Mutating a minibinder against a MoaD/ThiS family protein

The target is a MoaD/ThiS family protein from Halobacteriales, possibly one domain of it: MHWKLFATVADAAGERELTLDLGDEATVRDALDALFERHPELSDVVLDDEGDLREHMTLLCGETNPFLDGRGFDEPVGEDETLALFPPVSGVNDRSGRLRGRSRGRRRCRPARARRR

Starting binder: DSRSELENLFKAIIELVIELLRIARRNGDLDRAKRILRKLRKLMRVFYRKYVEENGDGGRARDFFREILEFLKERLKDNPEIVELLEELINQ

Here is the predicted structure of the unmutated complex.
Amino acid sequence: MHWKLFATVADAAGERELTLDLGDEATVRDALDALFERHPELSDVVLDDEGDLREHMTLLCGETNPFLDGRGFDEPVGEDETLALFPPVSGVNDRSGRLRGRSRGRRRCRPARARRR
Amino acid sequence: DSRSELENLFKAIIELVIELLRIARRNGDLDRAKRILRKLRKLMRVFYRKYVEENGDGGRARDFFREILEFLKERLKDNPEIVELLEELINQ
């Protein structure tokens, strides 16, 4: 399956598209879990504290928004399917502040500090 | 309040994107695709104007729309007549 990431979602990940092999019988949840395994900081960008899709975040699975007209997280994902993530309009403008705390090099890379987080 | 207008415009743009993808999958109705593409262009222009009014610069909005249009071209590649319509409307 293929991820297409837009705007601040792509900026947070550091890439705009990626291909993942989820095997047979994958779901939107499996695709998101695999995406977050590659890019752990995206989970807070895409999901709220309840584990639901954030308000105004848009996910397309092929030609369907599964959270409006499908099975949500349980929507099946084909092996060659493309999923797309579009941030809310605020995510087009104002995403840099959150990434400051995670992608810092100088302050965290100083004397042998814990950079794993 | 202008933020709500931008969000509503963006949602409408995404709904047109979805509808276009569904037309291409089902029957490739060129007349309907052309009507959707005209609406898409209009909404993108309205969004862009309002975005510039709110933010003073449209560069990020323009880049974002370029990403959406490239996504559409890739997803519609099996419908070359619709891709041609898309390219014509972008260049207008």

All structures and binding changes here are computed predictions, not measurements.

1. Q: Binder L6, in helix 1, rests against target V89. What does L6V do to the starting design, our first reference? A: The prediction is about level, so the reference stays. The shorter valine still reaches V89, which may be enough here, although binder F64 and I68 lose some contact with the target's aromatic residues.

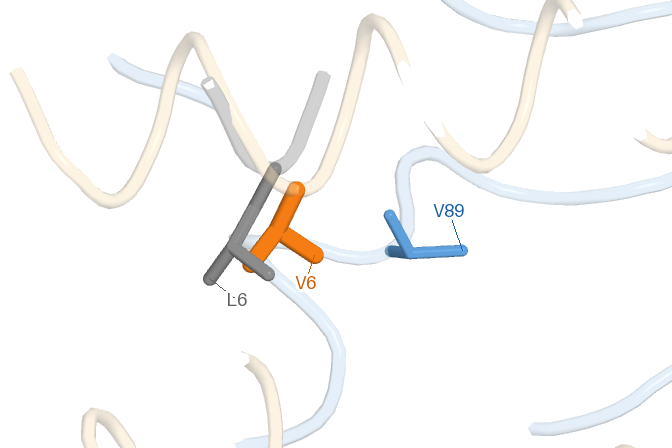
L6V beside target V89, with the old side chain gray, the new one orange and the target blue. Here and below, any dashes link polar atoms that lie close in one sampled model; the text goes by what most predictions agree on, which may be fewer bonds.

2. Q: In helix 1, binder R3 touches target S90, while binder E7 lies against target P88 and V89 and hydrogen-bonds to the V89 backbone. How do R3N and E7L fare together? A: They come out neither ahead nor behind and are not kept. N3 only grazes the target, and L7 meets target H56 without the hydrogen bond. New contacts from binder Y51 and F64 to V89 may offset the losses.

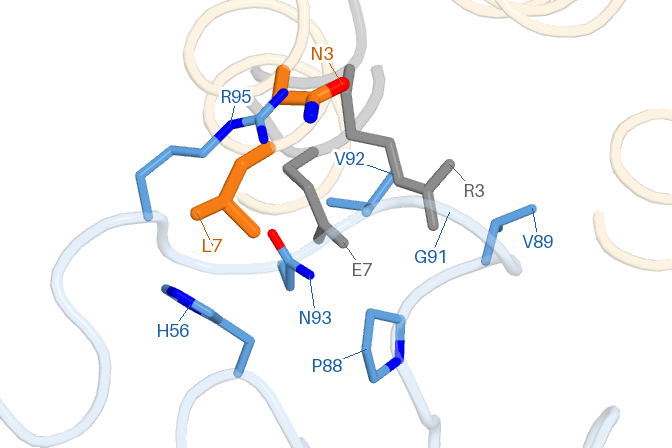
R3N and E7L near target H56, P88, V89 and N93.

3. Q: Binder I14, in helix 1, leans on F86 in a target strand. What follows from I14T? A: It falls far behind in the prediction and is dropped. The model cannot place this binder with confidence. Threonine is smaller and carries a hydroxyl, so it probably makes a poor partner for the nonpolar ring.

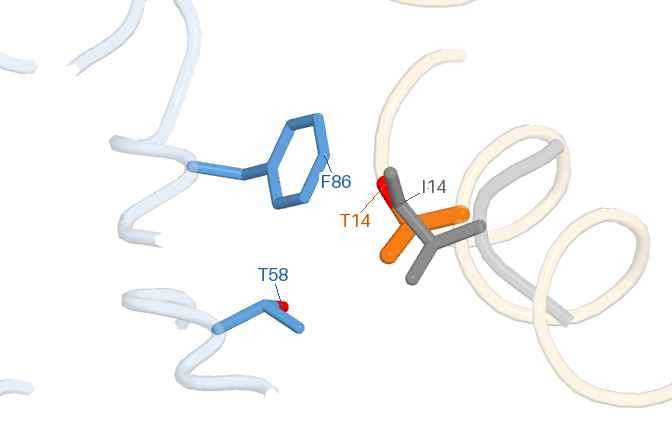
I14T with target T58 and F86.

4. Q: Binder R75, in helix 3, touches target G62 and T82 and forms a salt bridge with target E81. What about R75M? A: The prediction hardly moves, and R75 stays. Methionine still reaches G62 and T82 but has no charge, suggesting that the salt bridge adds little.

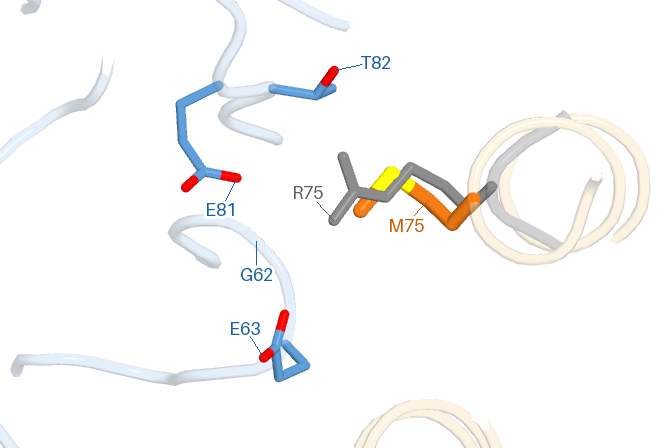
R75M among target G62, E81 and T82.

5. Q: Binder F71, in helix 3, sits on the target's strand residues K4, F6 and A84. How does F71W compare? A: It comes out far ahead in the prediction and becomes the reference. Tryptophan touches the same residues, and its broader ring probably covers them more fully. Binder E67 also gains a salt bridge with target K4, which may contribute.

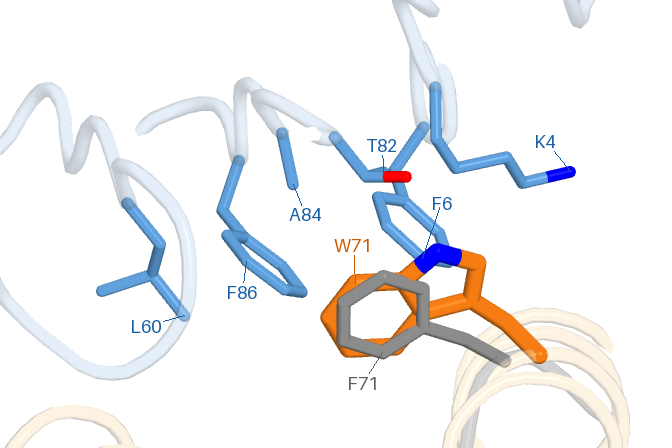
F71W over target K4, F6, A84 and F86.

6. Q: Binder E7 now touches target H56 and V89, still hydrogen-bonding to the V89 backbone. What does E7D do? A: The prediction puts it behind, so it is dropped. Aspartate keeps the charge, the partners and the hydrogen bond, and binder W71 even gains target F86. The contacts do not explain the loss.

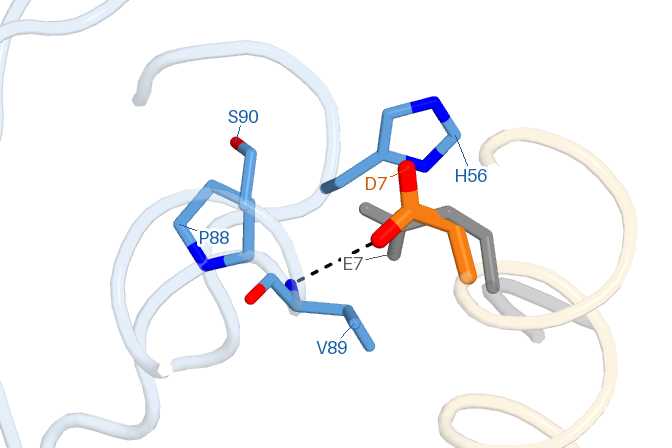
E7D near target H56, P88 and V89.

7. Q: Binder I18, in helix 1, meets L60 on a target strand. What happens with I18Y? A: This variant lands far behind in the prediction and is discarded. Tyrosine touches L60 and extends to target E63. Its large, rigid ring may be too bulky for the gap between helix and target.

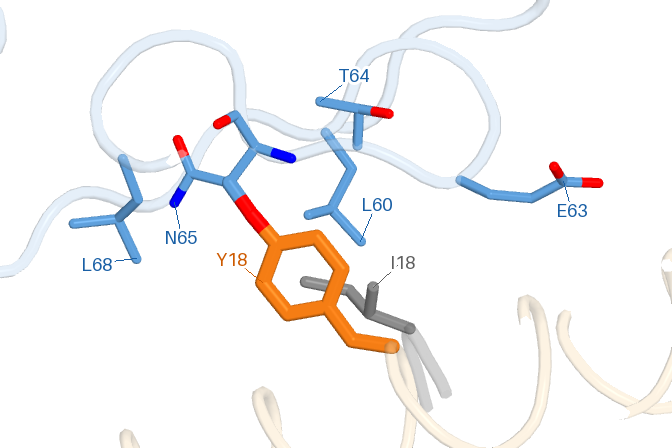
I18Y beside target L60, E63 and T64.

8. Q: Back at binder E7, next to target H56 and V89, what is the effect of E7Q? A: The two designs come out about even, and the reference stands. Glutamine preserves both contacts and the backbone hydrogen bond, so the negative charge appears unnecessary. Elsewhere, binder R60 gains a salt bridge with target D11.

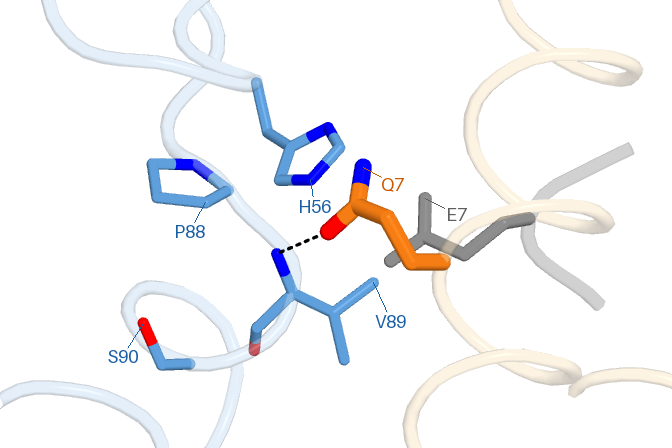
E7Q near target H56, V89 and S90.

9. Q: Binder R25, in helix 1, forms a salt bridge with target E63, and binder I68, in helix 3, contacts target F6 and F86. How do R25Y and I68L fare? A: The pair comes out behind in the prediction and is not kept. Y25 touches E63 without the salt bridge. L68 keeps both partners, but binder F10 loses target F86 and binder F64 loses target A7. Either the missing charge or the altered fit could be responsible.

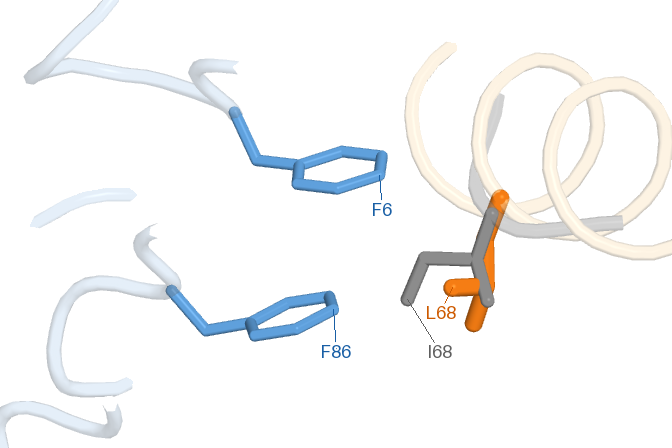
I68L against target F6 and F86.

10. Q: Binder E7 adjoins target H56 and V89. Binder E67, in helix 3, touches target F6 and forms salt bridges with target K4 and R16. What comes of E7S with E67L? A: The prediction leaves them far behind, with no reliable binding arrangement, and both are dropped. Leucine cannot pair with those positive charges, a plausible cause, though the short serine may share the blame.

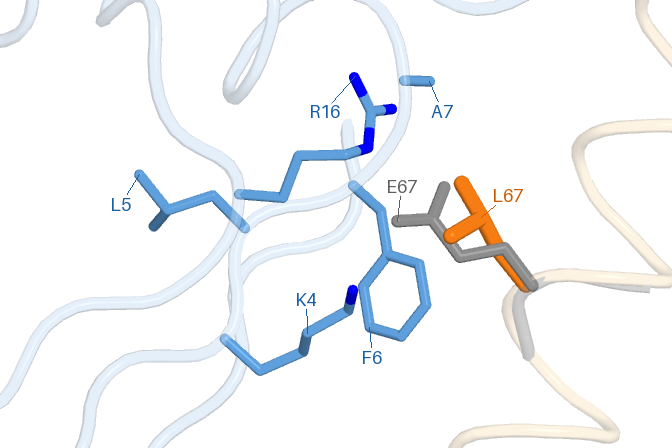
E67L near target K4, F6 and R16, with the variant laid onto the earlier design's pose.

11. Q: Binder R25 pairs with target E63, and binder Y51, in helix 2, lies against target V92 and N93. What do R25H and Y51W do? A: Little changes in the prediction, and the reference holds. H25 only brushes E63, while W51 shifts to target V89. The salt bridge looks dispensable, unless the tryptophan compensates for it.

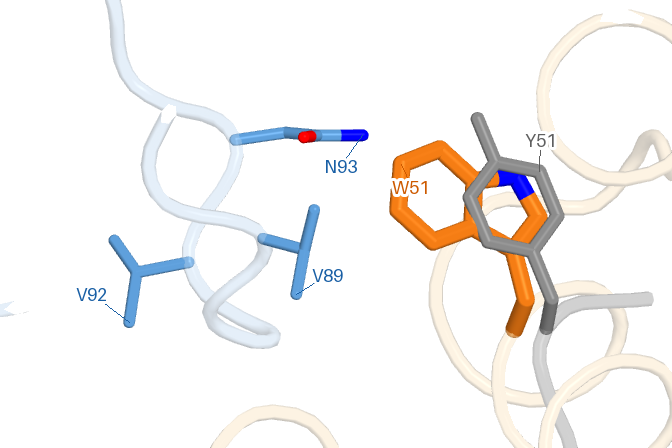
Y51W near target V89, V92 and N93.

12. Q: In helix 1, binder F10 touches target F86 and V89, and binder I18 touches target L60. How does F10Y with I18A compare? A: The pair comes out ahead in the prediction and becomes the reference. Y10 hydrogen-bonds to the backbone of target P87, presumably through its added hydroxyl, and lies along P87, P88, V89 and V92. A18 still meets L60, and binder I14 gains target T58. The new bond, a closer fit allowed by alanine, or both could explain the gain.

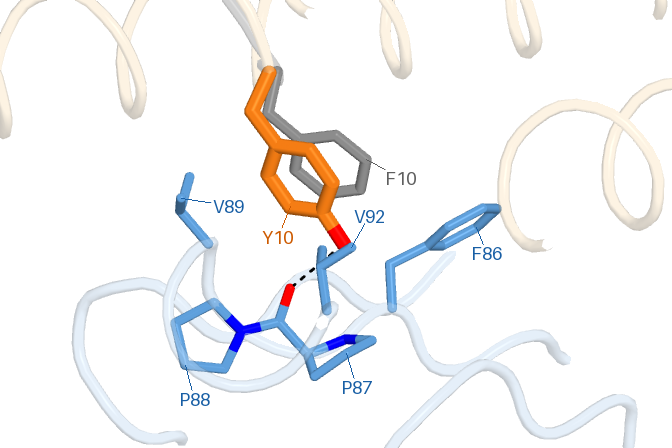
F10Y beside target F86, P87, P88 and V89, with the old binder laid onto the new pose.

13. Q: Binder L21, in helix 1, rests on target E63, and binder E67 bridges target K4 and R16. What results from L21D and E67K? A: They finish far behind in the prediction and are discarded. No trustworthy pose emerges. Each mutation would put like charges together, D21 by E63 and K67 by K4 and R16, so repulsion at either site is a likely cause.

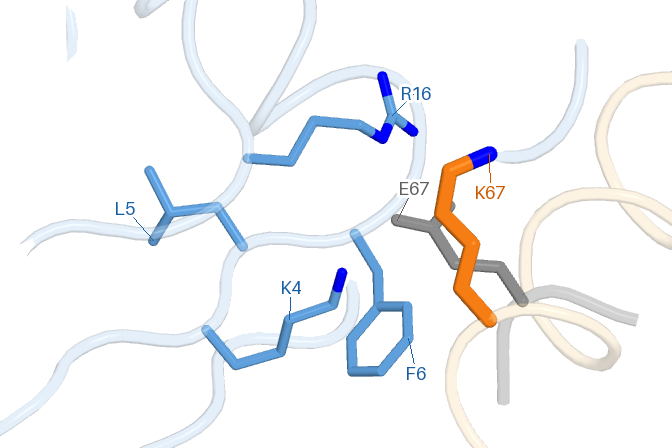
E67K near target K4, F6 and R16, with the variant laid onto the earlier design's pose.

14. Q: Binder E7 touches target H56 and V89, and binder I14 now contacts target T58, L60 and F86. What about E7Q with I14L? A: The prediction places this pair ahead, making it the reference. Q7 retains V89, and L14 retains T58 and F86. E7Q alone was neutral in step 8, which hints that leucine's different branching fits better, but that test used an earlier reference.

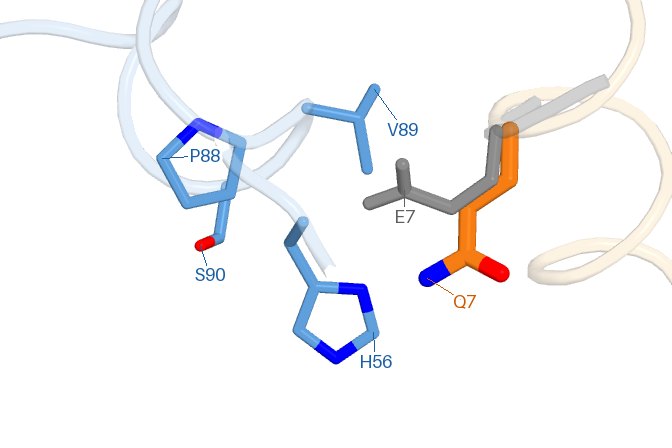
E7Q beside target H56, P88 and V89.

15. Q: Binder Y51 touches target N93, and binder E67 still contacts target F6 while bridging K4 and R16. How do Y51F and E67D fare? A: They draw level in the prediction and are not adopted. F51 touches target V92 and N93, so the hydroxyl seems optional. D67 keeps F6 and both salt bridges, suggesting that charge matters more than length here.

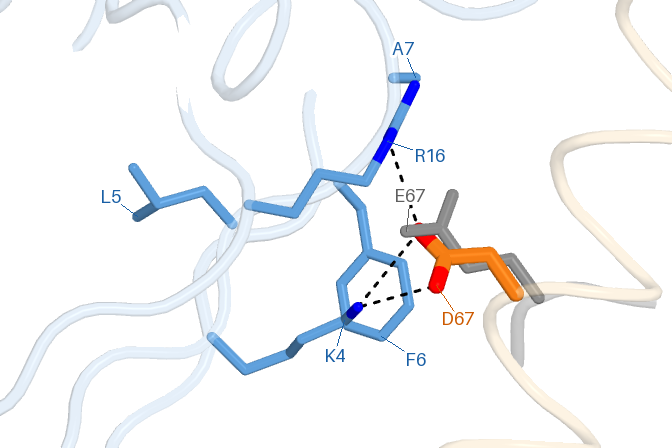
E67D with target K4, F6 and R16.

16. Q: Binder F64, in helix 3, touches target F6, A7, F86 and V92, near binder E67 and its bridges to target K4 and R16. What do F64N and E67D do? A: The prediction is roughly unchanged, and the reference remains. D67 keeps its salt bridges, but N64 touches only V92, and binder Y10 loses target P87 and P88, hydrogen bond included. The contacts do not explain why these losses cost so little.

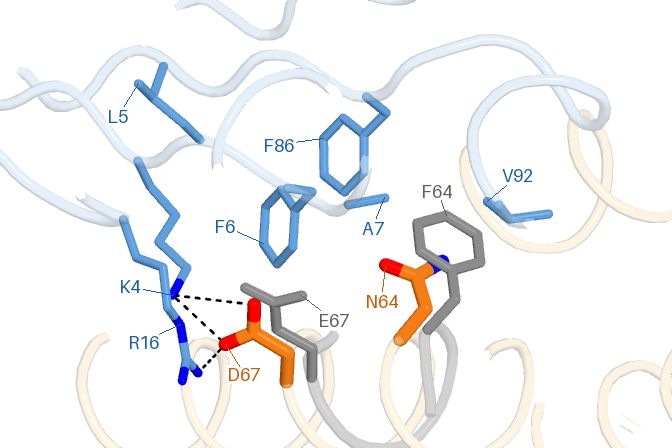
F64N and E67D among target K4, F6, R16, F86 and V92.

The best design is the reference from step 14. It carries E7Q, F10Y, I14L, I18A and F71W, and comes out far ahead of the start, with a confidently predicted interface.

Final binder: DSRSELQNLYKAILELVAELLRIARRNGDLDRAKRILRKLRKLMRVFYRKYVEENGDGGRARDFFREILEWLKERLKDNPEIVELLEELINQ

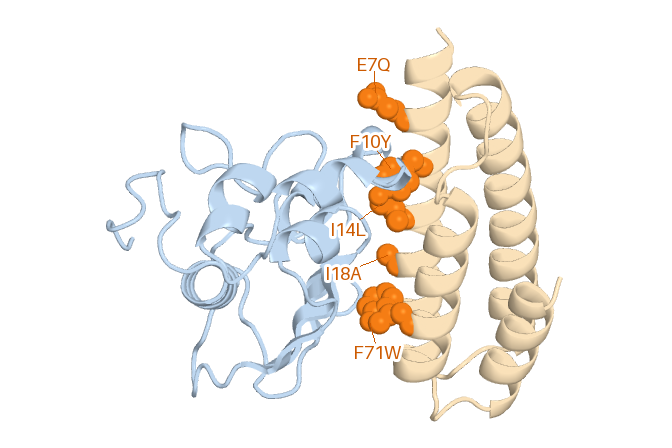
The final complex, with the target pale blue, the binder pale orange and side chains that differ from the start as orange spheres.

The predictions favor nonpolar cover for the target's strands. Tryptophan at binder position 71, over target K4, F6, A84 and F86, gives the clearest single gain. Position 14 suits leucine or isoleucine against target F86, and I68 also contacts F6 and F86. Tyrosine at 10, along target P87 to V89, is favored together with alanine at 18 against target L60. An acidic residue at 67, either glutamate or aspartate, complements target K4 and R16.

Binder positions 3, 6, 51, 64 and 75 appear more forgiving, and position 7 accepts glutamate or glutamine. The predictions argue against aspartate at 7, threonine at 14, tyrosine at 18, and R25Y combined with I68L. They also disfavor giving up the acid at 67 or placing one at 21 beside target E63, though those mutations were tried only in pairs.